The target is a Bet v I/Major latex protein domain-containing protein from Flavobacterium.

Target sequence: MRKIVLLLFIATITSCKTKEKSMKEIQSKVTTTNIVAVKTSEVWKKLVAFGGTDKFVPDLIERVSVKGNSVGAVRTIYLKGGGEIVEELTEIDSKNHKMEFIILSTPMPITNYTGIFEISKAAENSCEVTFTSKYKTYSENEKEMESVIKGFQETFISNLDK

Starting binder sequence: GMTPEERRERRRLKRERRRLFRRAYRLAKKLEKAGGKSGIAKNLMKVAYSAKEKYDNEDDDDDETNADIARQVRFARFVANALRALLEAAA

Backbone model:
């Protein structure tokens, strides 16, 4: 009697395990670098203010609100199709013009997102801006997420003069 | 195995995923015809085309969990909504 019950229990557990496999999680990194026809100090001011995303990606972003300033500031990006992305400014290095932020909440199938902006090669009326995104996603989304993130980065940088 | 409730939810999620990616595909075709040119527009159209091909004729993949499918439903909704916004901006 006890042995028959244990055998049934073991078989049930084994059957459940075969149905609970999850998709593989992978680490991704996407980087875009481009020239902005605006001097370093003006680009830096825009990035550290943590707002203006509706001007940088106007076709997708309806508005942005920012709570706080400097490290610890949180922005909420309201998407034109509905939904929102919530992000926190986590590091500012004004000497090297490097800023980092994370995503707290997003409708995209990504986790552990870090965004990094760096400004280099300053000239009188231009600078080079690098936008790096590091995140985890699932293998089924890898290529699609790289495409979405790359397109977002390219559009964002191209509009930093606005 | 899955409970009857979990099997019903799986079927619902798969139907919704397919519906949303078909919607994204139709929006992407309209955006392409309207001359959508930005880098993000091109990349989102590519995502919609690839996803429709992947999920139109999907076999039941025993490796997918309901949580996996639900993530794809959220992603499909995001893609469709983004393509609609891009199409409206192109008008």
């Amino acid at each position: 009697m006890r042995k028959i019950v244990l055998l049934l229990f073991i078989a049930t557990i084994t059957s459940c395990k075969t149905k609970e496999k999850s998709m593989k999680e992978i680490q991704s990194k996407v980087t875009t670098t481009n020239i902005v026809a605006v001097k370093t100090s003006e680009v830096w001011k825009k990035l550290v203010a943590f707002g203006g995303t509706d001007k940088f990606v106007p076709d997708l972003i309806e508005r942005v609100s920012v709570k706080g300033n400097s490290v610890g500031a949180v922005r909420t990006i309201y998407l034109k199709g509905g939904g929102e992305i919530v992000e926190e400014l986590t590091e500012i290095d004004s000497k090297n013009h490097k800023m980092e932020f994370i995503i707290l909440s997003t409708p995209m199938p990504i986790t552990n997102y870090t965004g990094i902006f760096e400004i280099s090669k300053a000239a009188e009326n231009s600078c080079e801006v690098t936008f790096t995104s590091k995140y985890k996603t699932y293998s089924e989304n890898e290529k699609e997420m790289e495409s979405v993130i790359k397109g977002f980065q390219e559009t964002f940088i191209s509009n930093l003069d606005k | 195995g899955m409970t009857p409730e979990e099997r019903r939810e799986r079927r619902r999620l798969k139907r919704e995923r397919r519906r949303l990616f078909r919607r994204a595909y139709r929006l992407a075709k309209k955006l392409e015809k309207a001359g959508g040119k930005s880098g993000i527009a091109k990349n989102l159209m590519k995502v919609a085309y690839s996803a429709k091909e992947k999920y139109d004729n999907e076999d039941d993949d025993d490796d997918e969990t309901n949580a996996d499918i639900a993530r794809q439903v959220r992603f499909a909704r995001f893609v469709a909504n983004a393509l609609r916004a891009l199409l409206e901006a192109a008008a």

All structures here are computed, and every verdict on binding comes from a prediction about the interface rather than a measurement.

Q: Binder F75, on helix 3, packs against target P109, E144 and M145. How does F75L compare with the starting design, our initial reference?

A: Predicted affinity increases, and this mutant becomes the reference. L75 keeps target P109 and E144 and trades M145 for N141, while binder I40 gains backbone hydrogen bonds to target G151 and T155. The smaller side chain may let helix 2 settle closer.

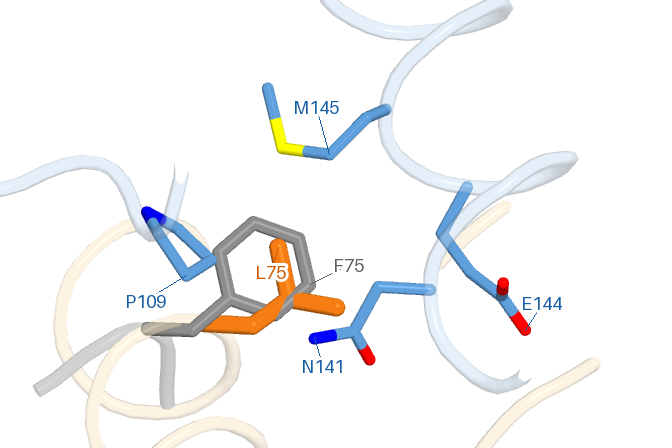
F75L with target P109, N141, E144 and M145; in close-ups the old side chain is gray, the new one orange and the target blue. Only one of the repeated predictions is pictured each time, with dashes for its possible hydrogen bonds; the text follows the consensus of the predictions, so the two can differ.

Q: On binder helix 3, R74 hydrogen-bonds to the backbone of target T106, P107 and M108, and F78 packs on P107 and M108. What does R74I/F78I do?

A: The predicted effect is strongly negative. I74 only grazes the target loop, and I78 retains just M108. Isoleucine cannot make arginine's hydrogen bonds and covers less surface than phenylalanine, so either change could contribute.

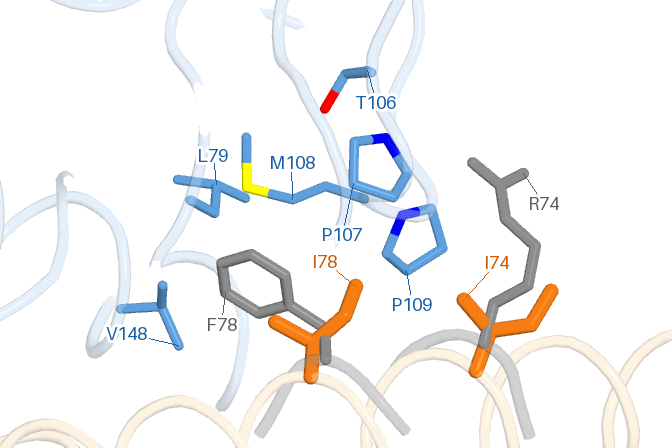
R74I/F78I with target T106, P107, M108 and P109.

Q: Binder E6, on helix 1, has no steady target contact, while I40, on helix 2, packs against target L60, V148, G151, F152 and T155. What about E6D/I40V?

A: Predicted affinity holds about level, and the reference stays. D6 remains free of the target. V40 loses target V148 but preserves its other packing and its backbone hydrogen bonds, which may be enough.

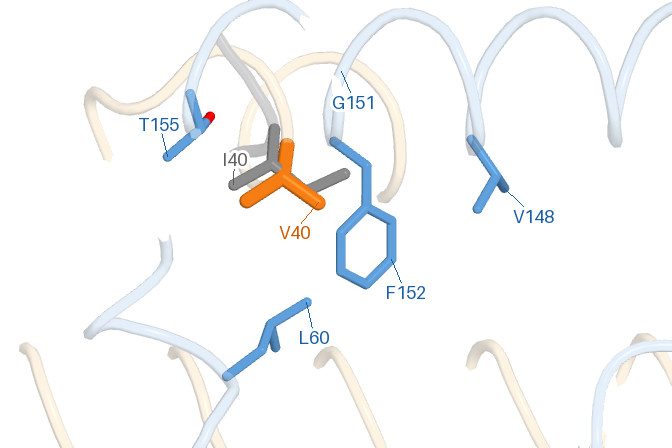
I40V with target L60, V148, G151, F152 and T155.

Q: Binder D63, in the loop between helices 2 and 3, just brushes target S22. How does D63E fare?

A: The computed effect is neutral, so it is not adopted. E63 has the same charge and the same marginal contact, apparently leaving the interface undisturbed.

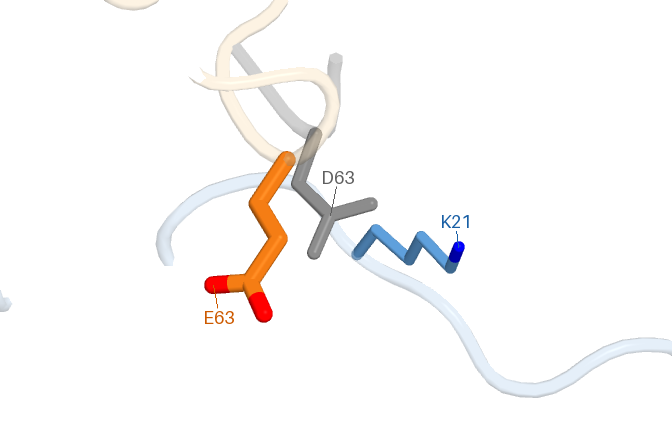
D63E with target K21.

Q: Along binder helix 3, F78 rests on target P107 and M108, and N81 on target G81. What follows from F78Q/N81A?

A: By the model, this mutant is far less likely to bind. It cannot be placed reliably on the target, so its contacts are unknown. Polar glutamine plausibly suits the greasy proline and methionine poorly, though neither change is isolated.

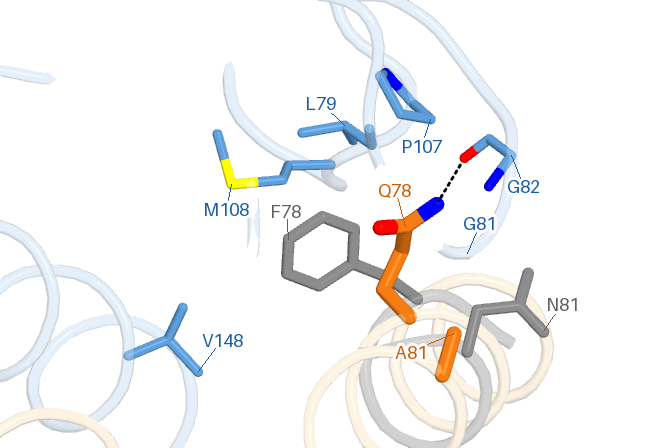
F78Q/N81A with target G81, P107 and M108.

Q: On binder helix 2, G39 lightly touches target G151, E154 and T155. N43 packs on target S147 and G151 and hydrogen-bonds to the S147 backbone. How does G39D/N43L compare?

A: It is computed to be highly unfavorable, with no trustworthy bound arrangement. Aspartate may crowd the target helix and repel E154, while leucine cannot supply asparagine's hydrogen bond.

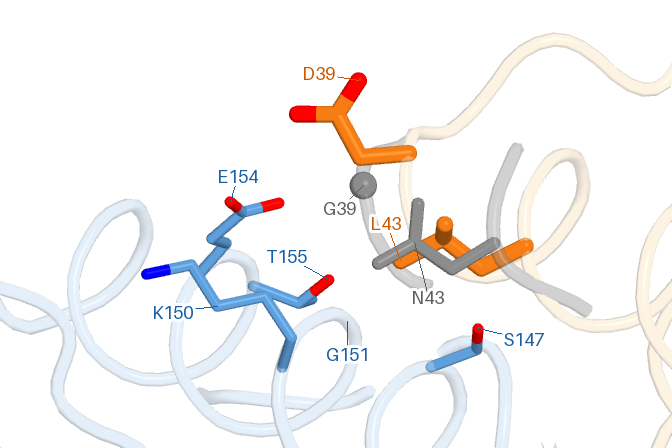
G39D/N43L with target S147, G151, E154 and T155.

Q: Binder R74 bonds to the target backbone at T106, P107 and M108 and packs on P107 and P109. What is the effect of R74Y?

A: Predicted affinity decreases sharply. Y74 makes only glancing contact with target P107. A rigid ring with a hydroxyl probably cannot replace a flexible arginine donating hydrogen bonds to backbone carbonyls.

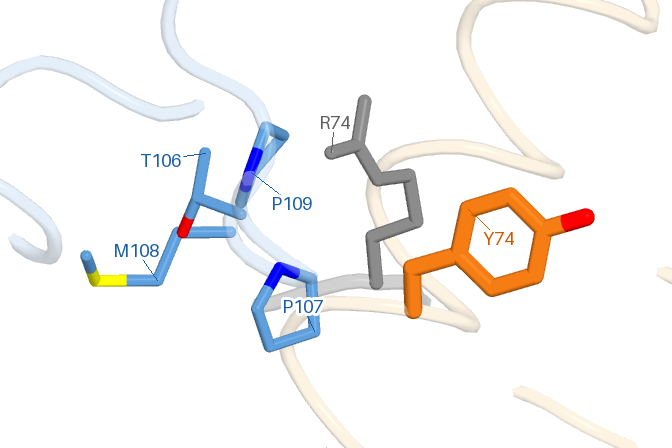
R74Y with target T106, P107, M108 and P109.

Q: Binder V47, on helix 2, lies against target E144, and F78 against target P107 and M108. What happens with V47F/F78Y?

A: The predicted effect is very negative, and the model finds no dependable placement. Both changes add bulk, and tyrosine brings a hydroxyl into nonpolar surroundings. Either might disrupt the fit.

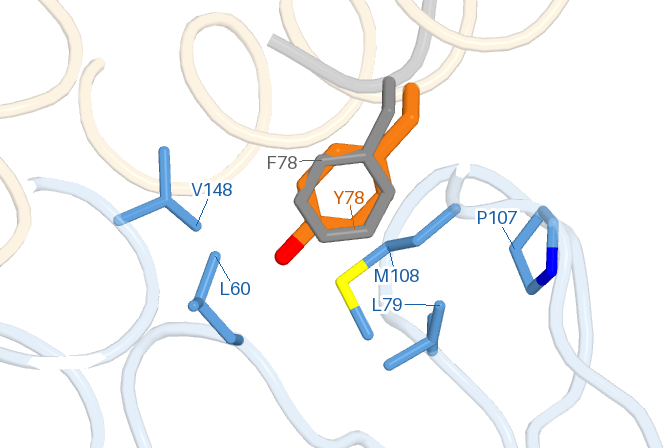
F78Y with target L60, L79, P107, M108 and V148.

Q: Binder N81 packs on G81 in a target loop. What does N81S do?

A: The mutant is about as likely to bind, by the model, and the reference stands. S81 hydrogen-bonds to the backbone of target G81, seemingly an even exchange for the packing.

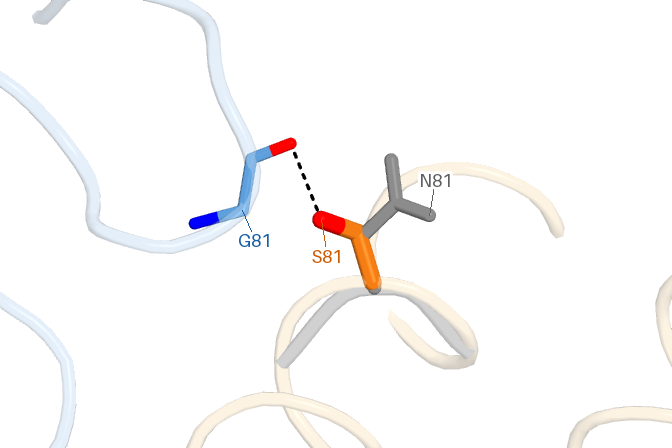
N81S with target G81.

Q: Binder R74 reaches the backbone of target T106 through M108. How does R74I fare alone?

A: Predicted affinity decreases. I74 packs on target P109 but forms no hydrogen bonds to the loop, the likely cost. R74I/F78I does worse against this same reference, so F78I adds harm in that pairing.

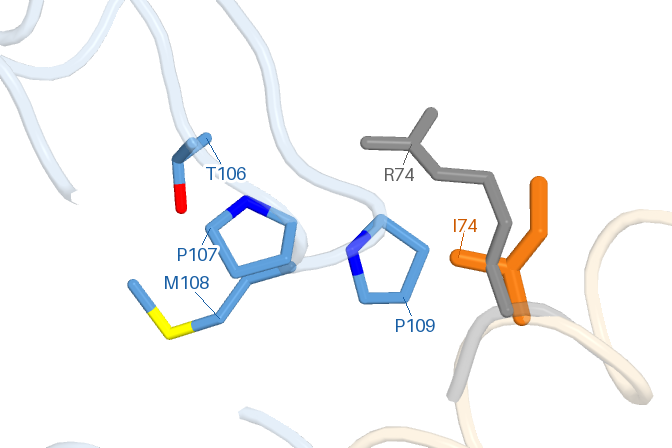
R74I with target T106, P107, M108 and P109.

Q: Binder I40 sits among target L60, V148, G151, F152 and T155, and A85, on helix 3, touches target K80. What comes of I40L/A85L?

A: The pair is computed to be favorable and joins F75L in the reference. L40 keeps its contacts except target V148, which binder L44 and F78 now touch. L85 adds target L60, and binder N43 moves its hydrogen bond from target S147 to E154. Fuller nonpolar packing may explain the gain, but the changes cannot be credited separately.

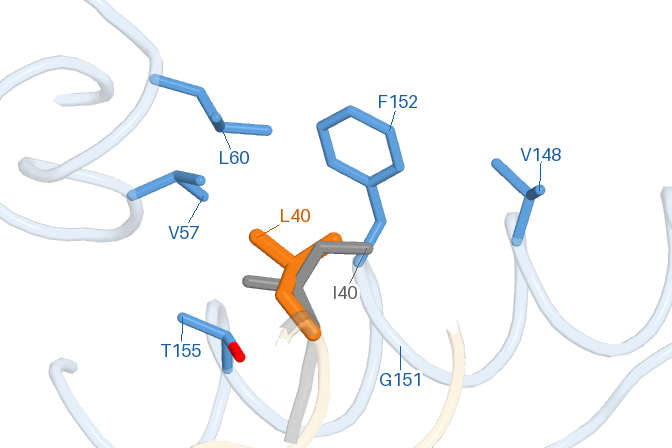
I40L with target L60, V148, G151, F152 and T155.

Q: Binder T65, in the loop before helix 3, has no lasting target contact. What about T65P?

A: Predicted affinity is essentially unchanged, and the reference remains. P65 packs on target M23, but this peripheral contact seems to add little.

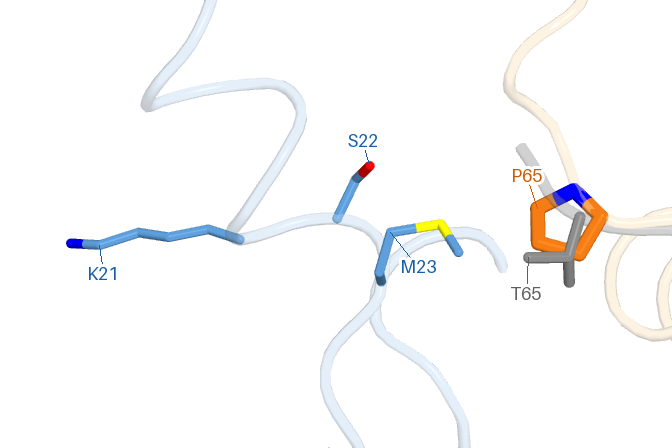
T65P with target K21, S22 and M23.

Q: Binder G39 hydrogen-bonds through its backbone to target T155. How does G39L turn out?

A: The model makes this mutant much less likely to bind. L39 packs on target E154, but binder L40 loses target F152 and its backbone hydrogen bonds to G151 and T155. A side chain here probably wedges the helices apart, which would also fit G39D/N43L.

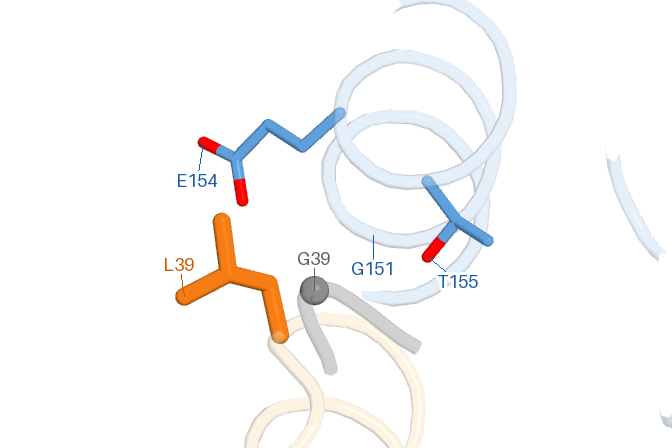
G39L with target G151, E154 and T155.

Q: Binder K54, on helix 2, forms a salt bridge with target E144, and R71, on helix 3, packs on target P109 and Y138. What does K54R/R71E do?

A: The predicted effect is negligible, and neither change is kept. R54 bridges to target E140 as well as E144, while E71 preserves the packing. Position 71 may tolerate charge reversal, or the changes may offset each other.

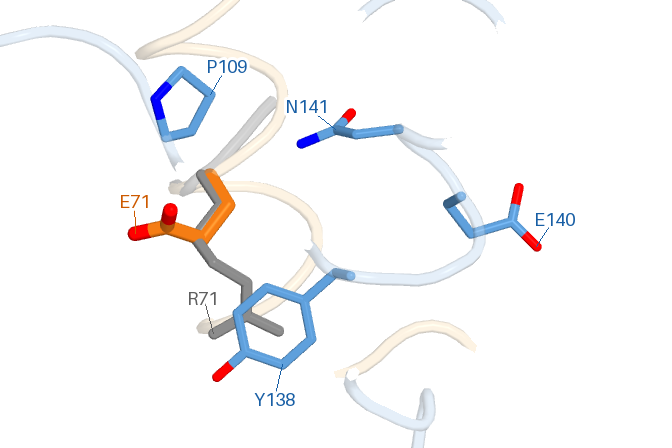
R71E with target P109, Y138, E140 and N141.

Q: On binder helix 3, D68 touches target M23 and lies near the like-charged E140, while L86 packs on target D59 and L60. How does D68L/L86I compare?

A: There is a large decrease in predicted affinity. L68 packs on target E140, and I86 keeps only L60. Binder L40, N43 and L44 also lose contacts with target T155, E154 and V148, respectively. The altered shapes may shift the binder enough to outweigh any relief of repulsion.

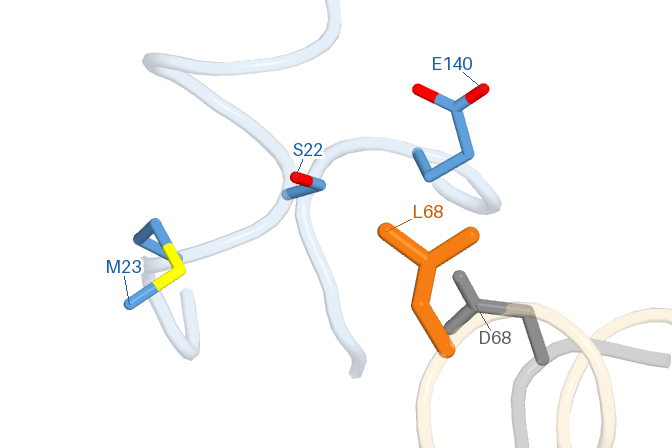
D68L with target S22, M23 and E140.

Q: Binder A51, on helix 2, makes no steady target contact, and D68 sits against target M23, close to E140. What is the result of A51L/D68A?

A: The predicted effect is positive, and both changes enter the reference. L51 packs on target E144, and A68 scarcely touches E140. Binder S50 gains a hydrogen bond to target E144, and V47 reaches S147. Added packing and reduced repulsion could each help, although D68L/L86I shows that removing the charge guarantees nothing.

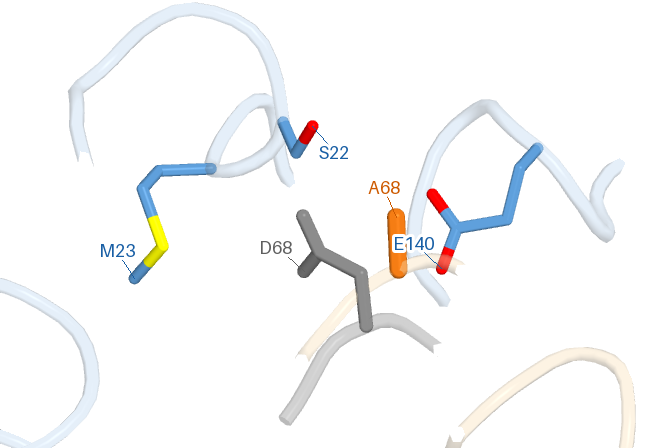
D68A with target S22, M23 and E140.

Q: Binder R71 now packs on target Y138, forms a salt bridge with E140 and bonds through its backbone to N141. R74 still bonds to the target's T106–M108 backbone. What about R71Y/R74Y?

A: It is computed to be unfavorable, so the reference stays. Y71 packs on target P109 and Y138 without the salt bridge, and Y74 only skims P107 and P109. Losing R74's hydrogen bonds probably matters again, though R71Y is not tested alone.

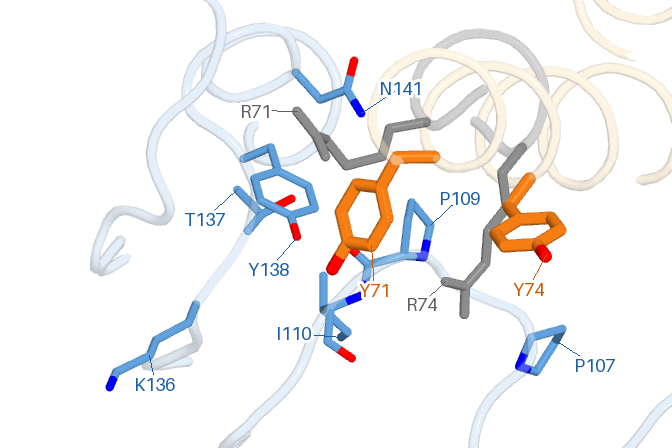
R71Y/R74Y with target P107, P109, Y138 and N141.

The best design carries I40L/A51L/D68A/F75L/A85L. Its predicted affinity is far above that of the start, and its interface is modelled with confidence.

Final binder sequence: GMTPEERRERRRLKRERRRLFRRAYRLAKKLEKAGGKSGLAKNLMKVAYSLKEKYDNEDDDDDETNAAIARQVRLARFVANALRLLLEAAA

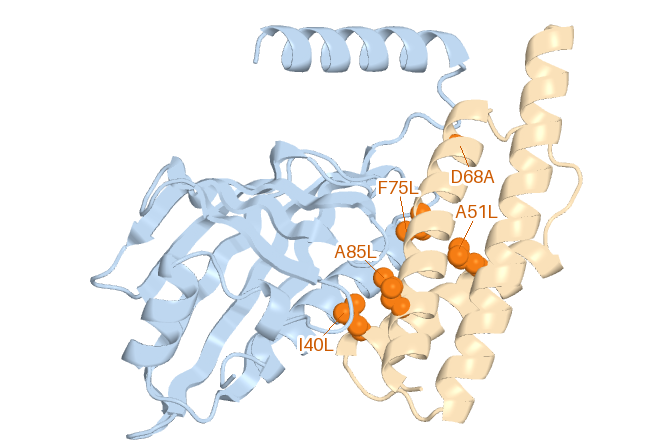
The final complex, with the target pale blue, the binder pale orange and side chains that differ from the start as orange spheres.

The predictions favor a binder that meets this target with helices 2 and 3. On helix 2, they favor glycine at 39 and an aliphatic residue at 40, letting the backbone approach target G151 and T155 while the side chain packs on L60 and F152. Polar N43 meets target E154, and S50, L51 and a positive residue at 54 surround target E144.

On helix 3, they favor arginine at 74 for the target's T106–M108 backbone, leucine at 75 beside target P109, and phenylalanine at 78 against P107 and M108. Leucines at 85 and 86 cover target L60, and small, uncharged alanine at 68 sits near target E140, though support for these comes from paired changes. Binder positions 63, 65 and 81 tolerate the changes tried. The predictions argue most clearly against adding bulk at 39 or replacing R74, and every mutant that replaces F78, always alongside another change, is computed to be highly unfavorable.